# Fitting a minibinder to a YCII-related domain

The binder covers a largely helical surface of a YCII-related domain-containing protein from Microbacteriaceae, along with neighbouring strands and loops. Nonpolar and charged side chains both line this patch.

Target sequence: MKFMLMVFTDRDDLRARPPEWAERLAAFMVRFDDELAHSGELVASEVLEFGEDATLVDRHGGTHRGSFSGTTKPLARFWVVRVPDESRAIELAAQVAEVVGSAVEVRQVWEASHRP

Starting minibinder, 67 residues: DDDDDDDRRIKSIRIRKLDDGYYIVRVGFENSSEEEEFRITEDQYERLVQEDPQEAVKRLRRARRRR

Here is the predicted structure of the unmutated complex.
């Protein structure tokens, strides 16, 4: 089964954190992705630009600077993991949430290989 | 130019904020006593915090070479 683990944060949140938090986050990130790769659970790990630098494109091709989050914080980074069940995805998400200091969204990625 | 091909695993990153708004970043590597040090701006720091550590170091090395 595949799950997407999503972290939502903005530049102001990062600026407000002390350097010691950034040190812990960096140490976690170098270990976490490597461990998931070795266990065969890592499908993707991506980091996005700040939401302020994003571009919104409307249905007519018009463009505007910013993120389309619908919430208070833009998507900052995500993982796609392949795991036996949701319980394992939640375990991984809990590790991320503890270090980041905010909630992590977990959503199942439906398989695209089922076609008539 | 060969520094961009340095794939040594990062063991640790230590960060200290300076009074002038710059940051000192010290990078330690697995199986090495060597450290690499960068003096970076606040904008570079914010990106470093969010970016993957391995990619962040490659970016900081490239920025240093352009000076």
């Amino acid at each position: 089964m595949k799950f997407m683990l999503m972290v939502f944060t903005d530049r102001d949140d990062l600026r407000a954190r002390p350097p010691e938090w950034a040190e812990r986050l960096a140490a976690f990130m170098v270990r976490f992705d490597d461990e998931l790769a070795h266990s065969g659970e890592l499908v993707a790990s991506e980091v996005l630009e700040f939401g302020e630098d994003a571009t919104l494109v409307d249905r007519h091709g018009g463009t505007h600077r910013g993120s389309f989050s619908g919430t208070t914080k833009p998507l900052a980074r995500f993982w796609v993991v392949r795991v036996p069940d949701e319980s394992r995805a939640i375990e991984l998400a809990a590790q991320v949430a503890e270090v980041v200091g905010s909630a992590v969204e977990v959503r199942q990625v439906w398989e695209a290989s089922h076609r008539p | 130019d060969d520094d961009d091909d340095d794939d040594r695993r990062i063991k640790s990153i230590r960060i200290r904020k300076l009074d002038d708004g710059y940051y000192i970043v010290r990078v330690g590597f697995e199986n090495s006593s060597e450290e690499e040090e960068f003096r970076i701006t606040e904008d570079q720091y914010e990106r470093l915090v969010q970016e993957d550590p391995q990619e962040a170091v490659k970016r900081l090395r490239r920025a240093r070479r352009r000076r």

All structures here are computed, and every verdict on binding is a prediction drawn from them, with nothing measured. Each variant is made from, and compared with, the incumbent, meaning the best design so far. Mutations are always in the binder.

## Variant 1

Ile15, in the binder's first strand, rests against target Pro19, Ala22 and Glu23. Is Ile15 to Val likely to improve, impair or maintain binding?

It likely maintains it, and the starting design stays. Val15 loses Ala22 but keeps the other contacts, including a backbone hydrogen bond to target Glu23, so isoleucine's extra carbon seems dispensable.

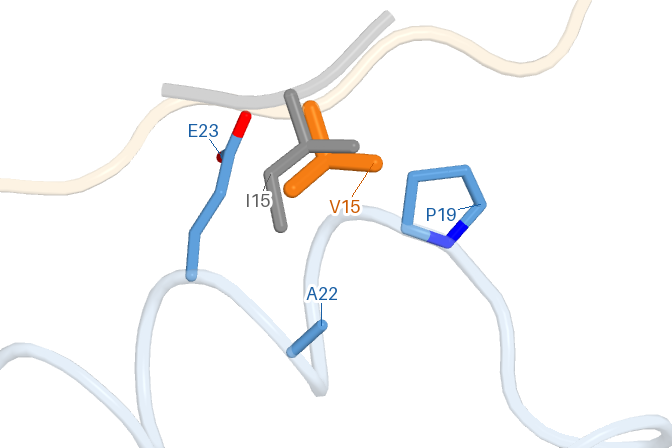
Ile15 to Val, with the old side chain gray, the new one orange, and target Pro19, Ala22 and Glu23 blue. These views use one predicted model apiece and draw its polar contacts as dashes; the discussion ignores those that don't recur across predictions.

## Variant 2

Glu46, in the binder's first helix, forms salt bridges with target Arg11 and Arg15. Pro53, in its second helix, meets target Ala26, Met29 and Val30. Is Glu46 to Gln with Pro53 to Tyr favourable or unfavourable?

Strongly unfavourable, by prediction, and no reliable bound arrangement emerges. Tyrosine may be too large for proline's place against the target helix, though the lost charge could also contribute.

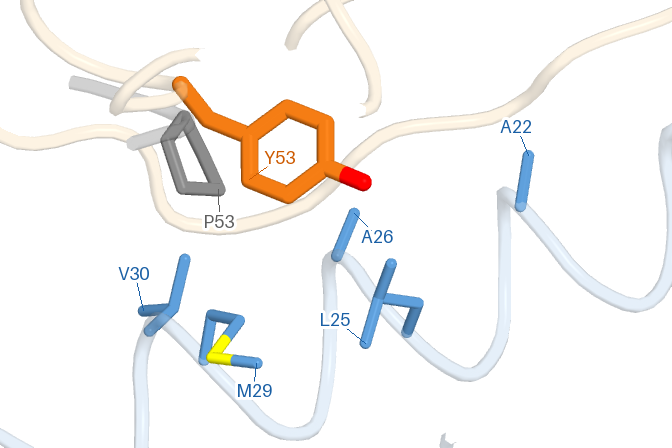
Pro53 to Tyr beside target Ala26, Met29 and Val30.

## Variant 3

Binder loop residue Gln50 touches target Phe50 and Ala76 and hydrogen-bonds to the backbone of target Leu48, while Glu46 pairs with the target arginines. Is predicted binding lower or higher after Glu46 to Ala and Gln50 to Leu?

Higher, and both mutations enter the incumbent. Ala46 lies against target Leu14, Arg15 and Phe50. Leu50 meets target Leu14, Val47 and Ala76, with a backbone hydrogen bond to Arg77. Binder Tyr45 also gains hydrogen bonds to the backbone of target Arg17 and Pro18. Nonpolar packing around target Leu14 plausibly outweighs the salt bridges, though neither mutation can be credited alone.

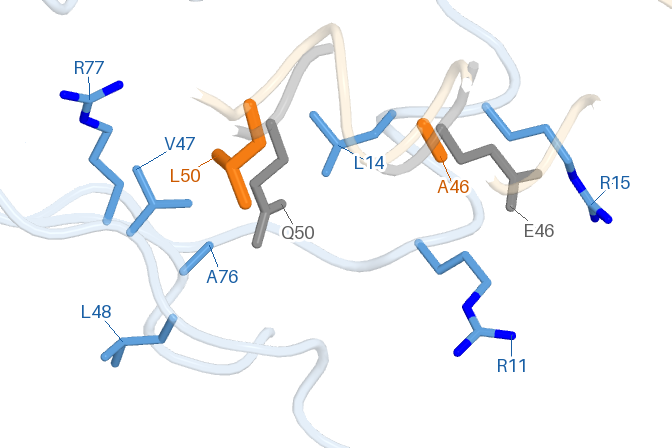
Gln50 to Leu and Glu46 to Ala among target Arg11, Leu14, Arg15, Ala76 and Arg77.

## Variant 4

Asp43, in the binder's first helix, only grazes target Arg11. Which word fits predicted binding after Asp43 to Tyr: stronger or weaker?

Weaker. Tyr43 reaches target Arg11 and Phe50 and hydrogen-bonds to target Asp53, while binder Leu50 loses target Val47. The added contacts may not repay the removal of a negative charge near the arginines.

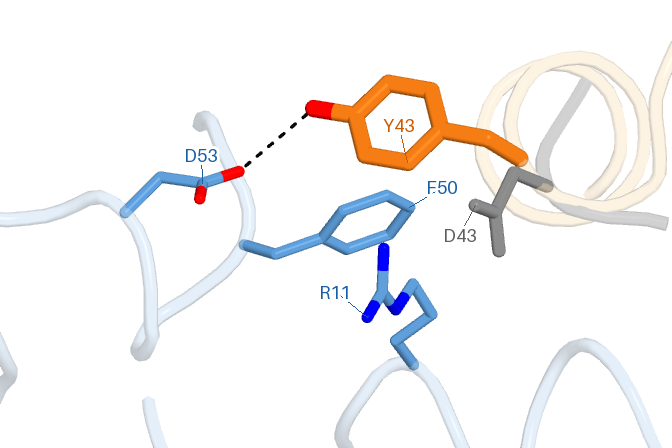
Asp43 to Tyr with target Arg11, Phe50 and Asp53.

## Variant 5

Binder loop residue Arg9 forms a salt bridge with target Asp34, and Ala46 touches target Leu14, Arg15 and Phe50. Should Arg9 to Ile with Ala46 to Glu improve, impair or maintain binding?

The pair likely impairs it. Ile9 finds no lasting partner. Glu46 restores the salt bridges to target Arg11 and Arg15 but leaves Leu14, and binder Tyr45 loses its hydrogen bonds to the target backbone. This mirrors variant 3, suggesting that alanine lets the helix settle closer, although losing Arg9 may matter too.

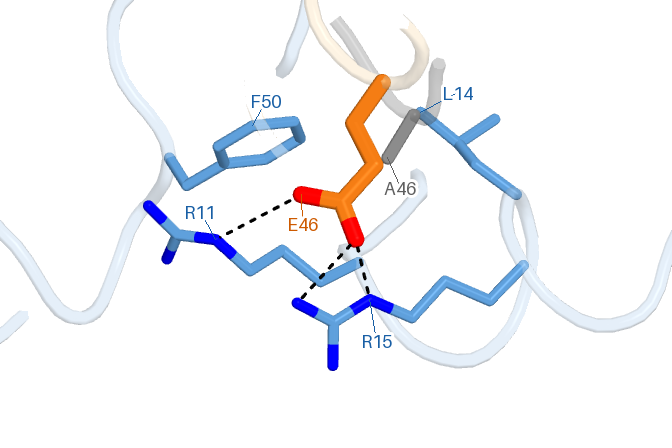
Ala46 to Glu with target Arg11, Leu14, Arg15 and Phe50.

## Variant 6

Val49, in the binder's first helix, now leans on target Leu14. Is Val49 to Ala favourable or unfavourable?

It is predicted to be favourable, and Ala49 is carried forward. It sits against target Trp21, and binder Tyr45 picks up target Pro19. A methyl group probably fits this spot more comfortably than a branched side chain, and alanine also suits a helix better.

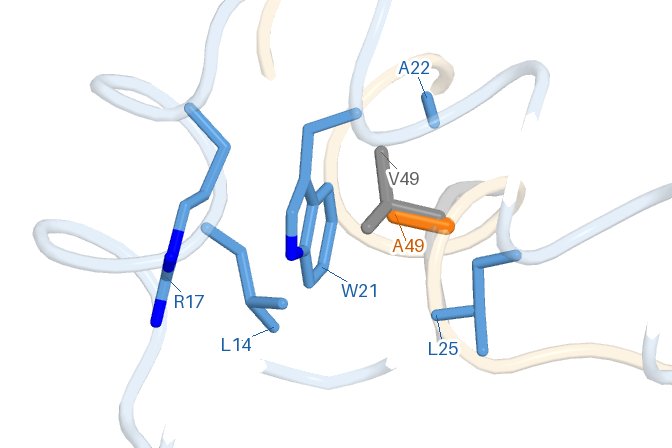
Val49 to Ala near target Leu14, Trp21 and Leu25.

## Variant 7

Binder Leu50 contacts target Leu14, Val47 and Ala76, and Pro53 covers target Ala26, Met29 and Val30. Is modelled binding lower or higher after Leu50 to Glu and Pro53 to Val?

Much lower, and the binder cannot be placed with confidence. Burying a carboxylate among nonpolar groups is a likely cost, but its effect cannot be separated from that of losing proline.

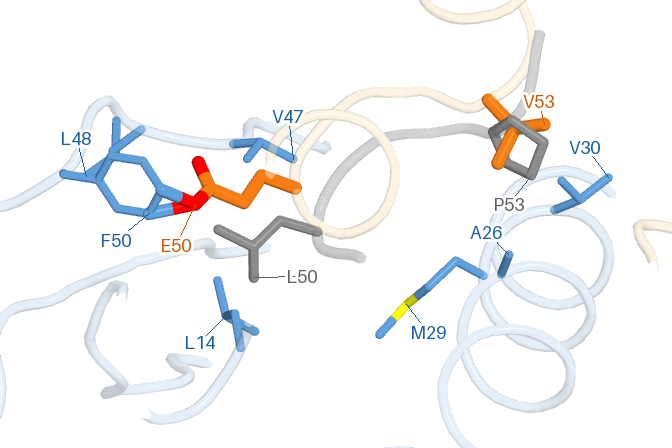
Leu50 to Glu and Pro53 to Val with target Leu14, Ala26, Met29, Val30 and Val47.

## Variant 8

Ile13, in the binder's first strand, touches target Ala26, and Ala49 touches target Trp21. Do Ile13 to Lys and Ala49 to Asn make expected binding stronger or weaker?

Weaker. Lys13 still reaches Ala26, and Asn49 contacts target Trp21 and Leu14, hydrogen-bonding to the latter's backbone. However, binder Tyr23 and Tyr45 both lose target Pro19. The larger residue at 49 may displace its neighbours, or lysine may suit a nonpolar contact poorly.

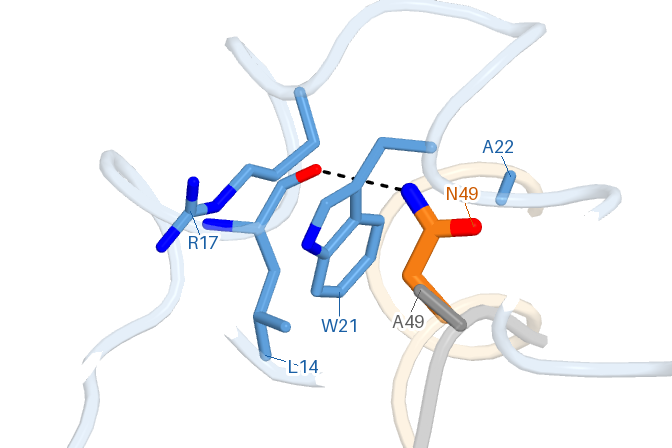
Ala49 to Asn beside target Leu14, Arg17, Trp21 and Ala22.

## Variant 9

Binder strand residue Arg14 brushes target Glu23, while Ala49 rests on target Trp21. Would Arg14 to Glu with Ala49 to Gly improve, impair or maintain binding?

It likely impairs it severely. Glu14 stays at the fringe of target Glu23, and Gly49 gives up Trp21, only skimming target Leu14 and Leu25. Repulsion between the glutamates, the missing methyl group and a more flexible helix could all contribute.

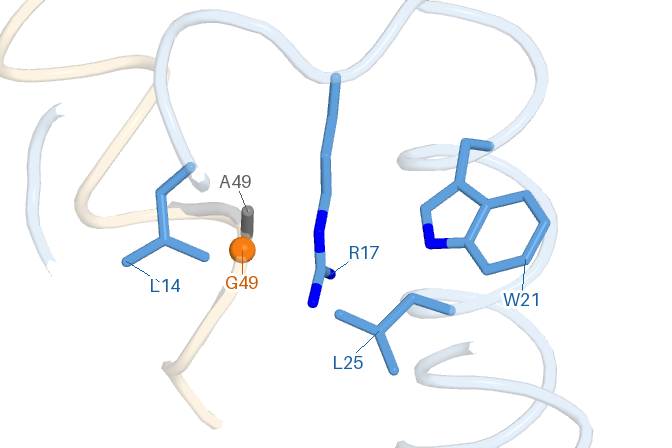
Ala49 to Gly with target Leu14, Trp21 and Leu25.

## Variant 10

Binder Ala49 meets target Trp21, and Leu50 meets target Leu14, Val47 and Ala76. Is Ala49 to Val with Leu50 to Gln favourable or unfavourable?

Unfavourable, as computed. Val49 shifts to target Ala22, and Gln50 adds hydrogen bonds to the backbone of target Leu48 and Ala76, but binder Ile13, Ile15 and Tyr45 each lose some packing. Undoing variant 6 could be enough to explain this, so glutamine's share is uncertain.

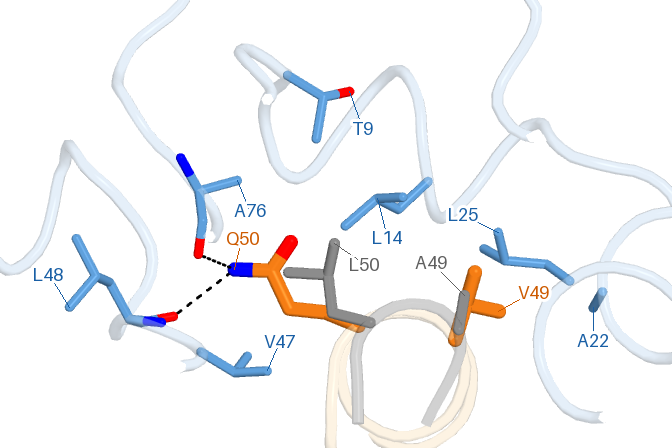
Leu50 to Gln and Ala49 to Val among target Leu14, Ala22, Leu48 and Ala76.

## Variant 11

Binder Ile13 lies on target Ala26, and loop residue Glu51 scarcely reaches target Val47 and Arg77. Is predicted binding lower or higher after Ile13 to Val and Glu51 to Met?

Higher, making this the incumbent. Val13 keeps Ala26, and Met51 only grazes Val47. Binder Arg47 gains target Phe50, while other contacts disappear, including a salt bridge from binder Asp43 to target Arg15. The contacts do not clearly explain the gain or assign it to either mutation.

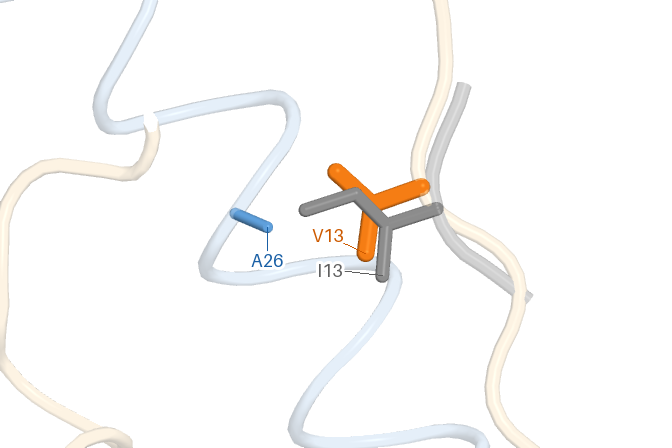
Ile13 to Val next to target Ala26.

## Variant 12

Binder Val13 touches target Ala26, and Ile15 spans target Pro19, Ala22 and Glu23. With Val13 to Glu and Ile15 to Lys, is computed binding stronger or weaker?

Far weaker. Most contacts survive, although Lys15 loses target Pro19. So small a change hardly accounts for the drop; the likelier cost is stripping water from charged groups where nonpolar ones sat.

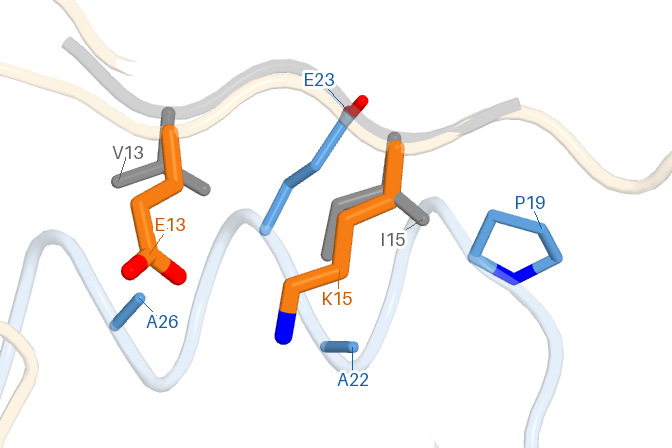
Ile15 to Lys and Val13 to Glu along target Pro19, Ala22, Glu23 and Ala26.

## Variant 13

Arg47, in the binder's first helix, lies near target Arg11, touches target Phe50 and pairs with target Asp53. Binder Leu50 contacts target Leu14, Ala76 and Arg77. Do Arg47 to Tyr and Leu50 to Val improve, impair or maintain binding?

They likely impair it greatly. Tyr47 keeps target Phe50 without the salt bridge. Val50 retains the backbone hydrogen bond to target Arg77, but packs only against Leu14. Both the lost charge pair and valine's shorter reach are plausible causes.

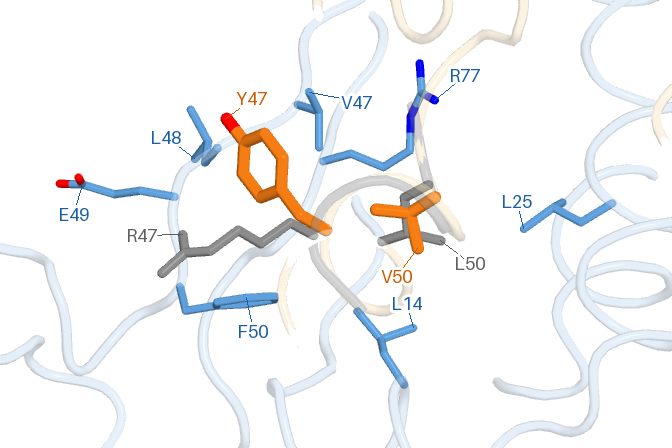
Leu50 to Val and Arg47 to Tyr with target Leu14, Phe50 and Arg77.

## Variant 14

Glu42, in the binder's first helix, lies against target Arg15, and Ala49 against target Trp21. Is Glu42 to Leu with Ala49 to Tyr favourable or unfavourable?

The prediction is very unfavourable, with no dependable model of the complex. Since even valine fares worse than alanine at 49, crowding by tyrosine is the natural suspect, though it is not tested alone.

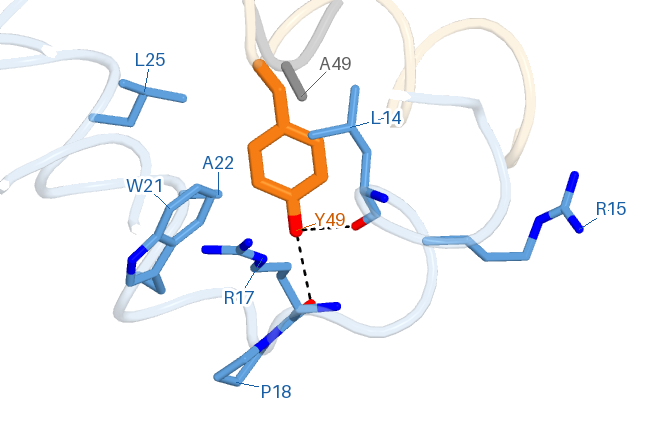
Ala49 to Tyr amid target Leu14, Arg17, Trp21 and Leu25.

## Variant 15

Binder Ala46 touches target Leu14 and Arg15, and Leu50 touches target Leu14, Ala76 and Arg77. Is expected binding lower or higher after Ala46 to Phe and Leu50 to Glu?

Much lower, again without a trustworthy placement. Glu50 is shared with variant 7, which strengthens the case against charge there, but a bulky ring at 46 could also hold the helix away.

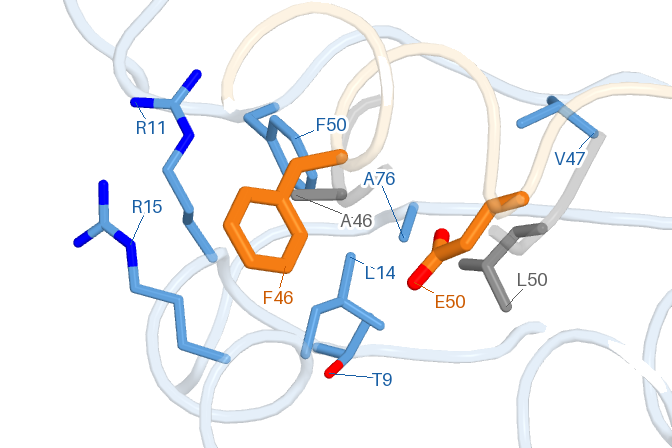
Leu50 to Glu and Ala46 to Phe near target Arg11, Leu14, Arg15 and Ala76.

## Variant 16

Binder Ala46 and Leu50 both press on target Leu14. Which describes modelled binding after Ala46 to Ser and Leu50 to Phe: stronger or weaker?

Weaker. Ser46 keeps target Arg15 but loses Leu14. The new phenylalanine retains leucine's partners and extends to target Val7, Thr9, Trp21, Leu25 and Val100. These extra contacts may reflect crowding, or the polar serine may cancel any benefit.

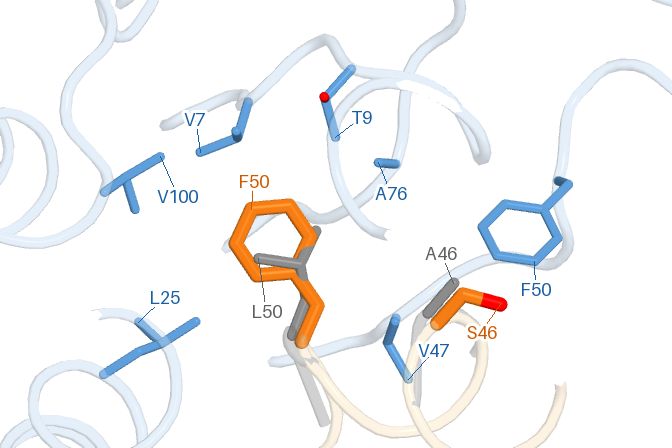
Leu50 to Phe and Ala46 to Ser with target Val7, Thr9, Leu25, Ala76 and Val100.

## Variant 17

Binder Leu50 sits among target Leu14, Ala76 and Arg77. Does Leu50 to Tyr alone improve, impair or maintain binding?

It likely impairs it sharply. Tyr50 keeps Leu14 and Arg77, loses Ala76, and reaches target Val7, Thr9, Trp21, Leu25 and Val100. Its hydroxyl shows no hydrogen bond in this mostly nonpolar pocket, so an unsatisfied polar group probably adds to the cost of bulk.

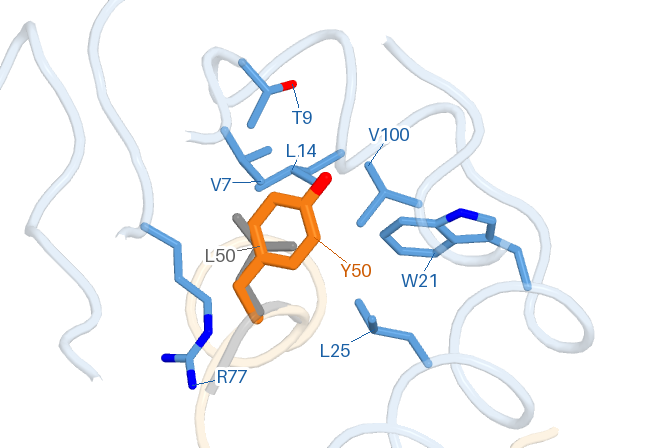
Leu50 to Tyr among target Val7, Thr9, Leu14, Trp21, Leu25 and Val100.

## Variant 18

Binder Glu42 rests against target Arg15. Is Glu42 to Ala favourable or unfavourable?

Neither; it is predicted to be neutral, and the incumbent stands. Ala42 hardly reaches Arg15, so that contact appears to matter little. This fits the suspicion that Tyr49 causes the trouble in variant 14.

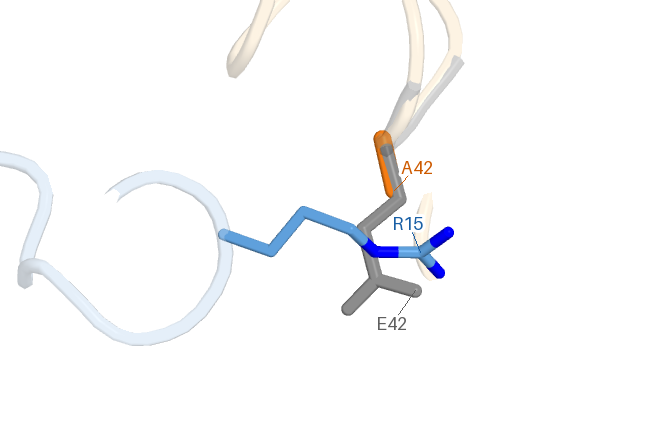
Glu42 to Ala beside target Arg15.

## Variant 19

Binder loop residue Asp52 makes only glancing contact with target Met29 and Arg77. Is predicted binding lower or higher after Asp52 to Ser?

Neither; it is essentially the same, and Asp52 stays. Ser52 just brushes target Met29, consistent with a position at the edge of the interface.

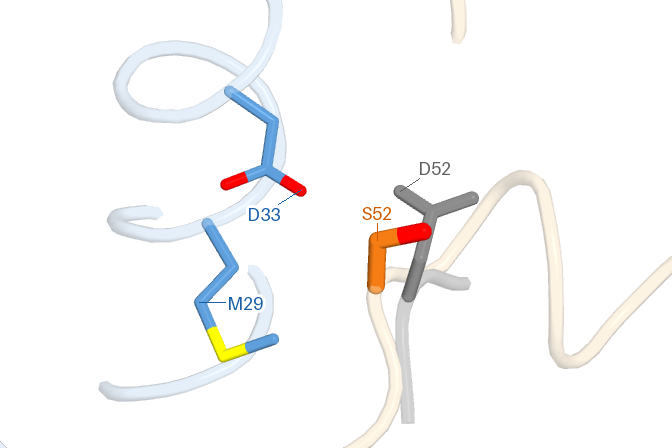
Asp52 to Ser near target Met29 and Asp33.

## What this target wants from a binder

The best design is variant 11, predicted to bind far better than the start. It carries Ile13 to Val, Glu46 to Ala, Val49 to Ala, Gln50 to Leu and Glu51 to Met, and its interface is modelled with confidence.

Final sequence: DDDDDDDRRIKSVRIRKLDDGYYIVRVGFENSSEEEEFRITEDQYARLALMDPQEAVKRLRRARRRR

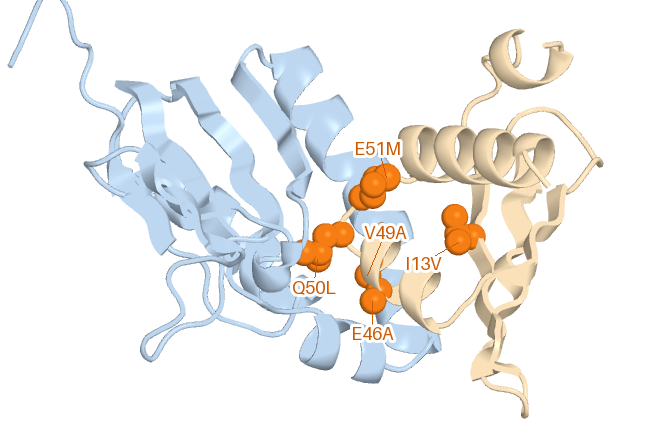
The final complex, with the target pale blue, the binder pale orange and side chains that differ from the start as orange spheres.

The predictions favour small nonpolar residues where the binder's first helix meets target Leu14, Arg15 and Trp21, namely alanine at binder positions 46 and 49. The evidence is cleanest at 49, where alanine beats valine as a single change. At binder position 50 they favour leucine, lodged against target Leu14, Ala76 and Arg77 with a backbone hydrogen bond to the last.

Along the target helix from Pro19 to Val30, they favour nonpolar cover from binder Val13, Ile15 (or valine) and Pro53. The best model also has binder Tyr23 on target Pro19 and binder Tyr45 hydrogen-bonded to the backbone of target Arg17 and Pro18. Complementary charges appear worth keeping: binder Arg9, Asp43 and Arg47 pair with target Asp34, Arg11 and Asp53 respectively. Binder positions 42 and 52 tolerate the smaller residues tried.

The predictions argue directly against tyrosine at binder positions 43 and 50. From paired mutations, and so less certainly, they also discourage charge at 13, 15 or 50, bulky or polar residues at 46 or 49, glycine at 49, valine or phenylalanine at 50, and replacing Pro53. Several variants add contacts yet lose predicted affinity, so matching each site's size and polarity appears to count for more than touching more of the target.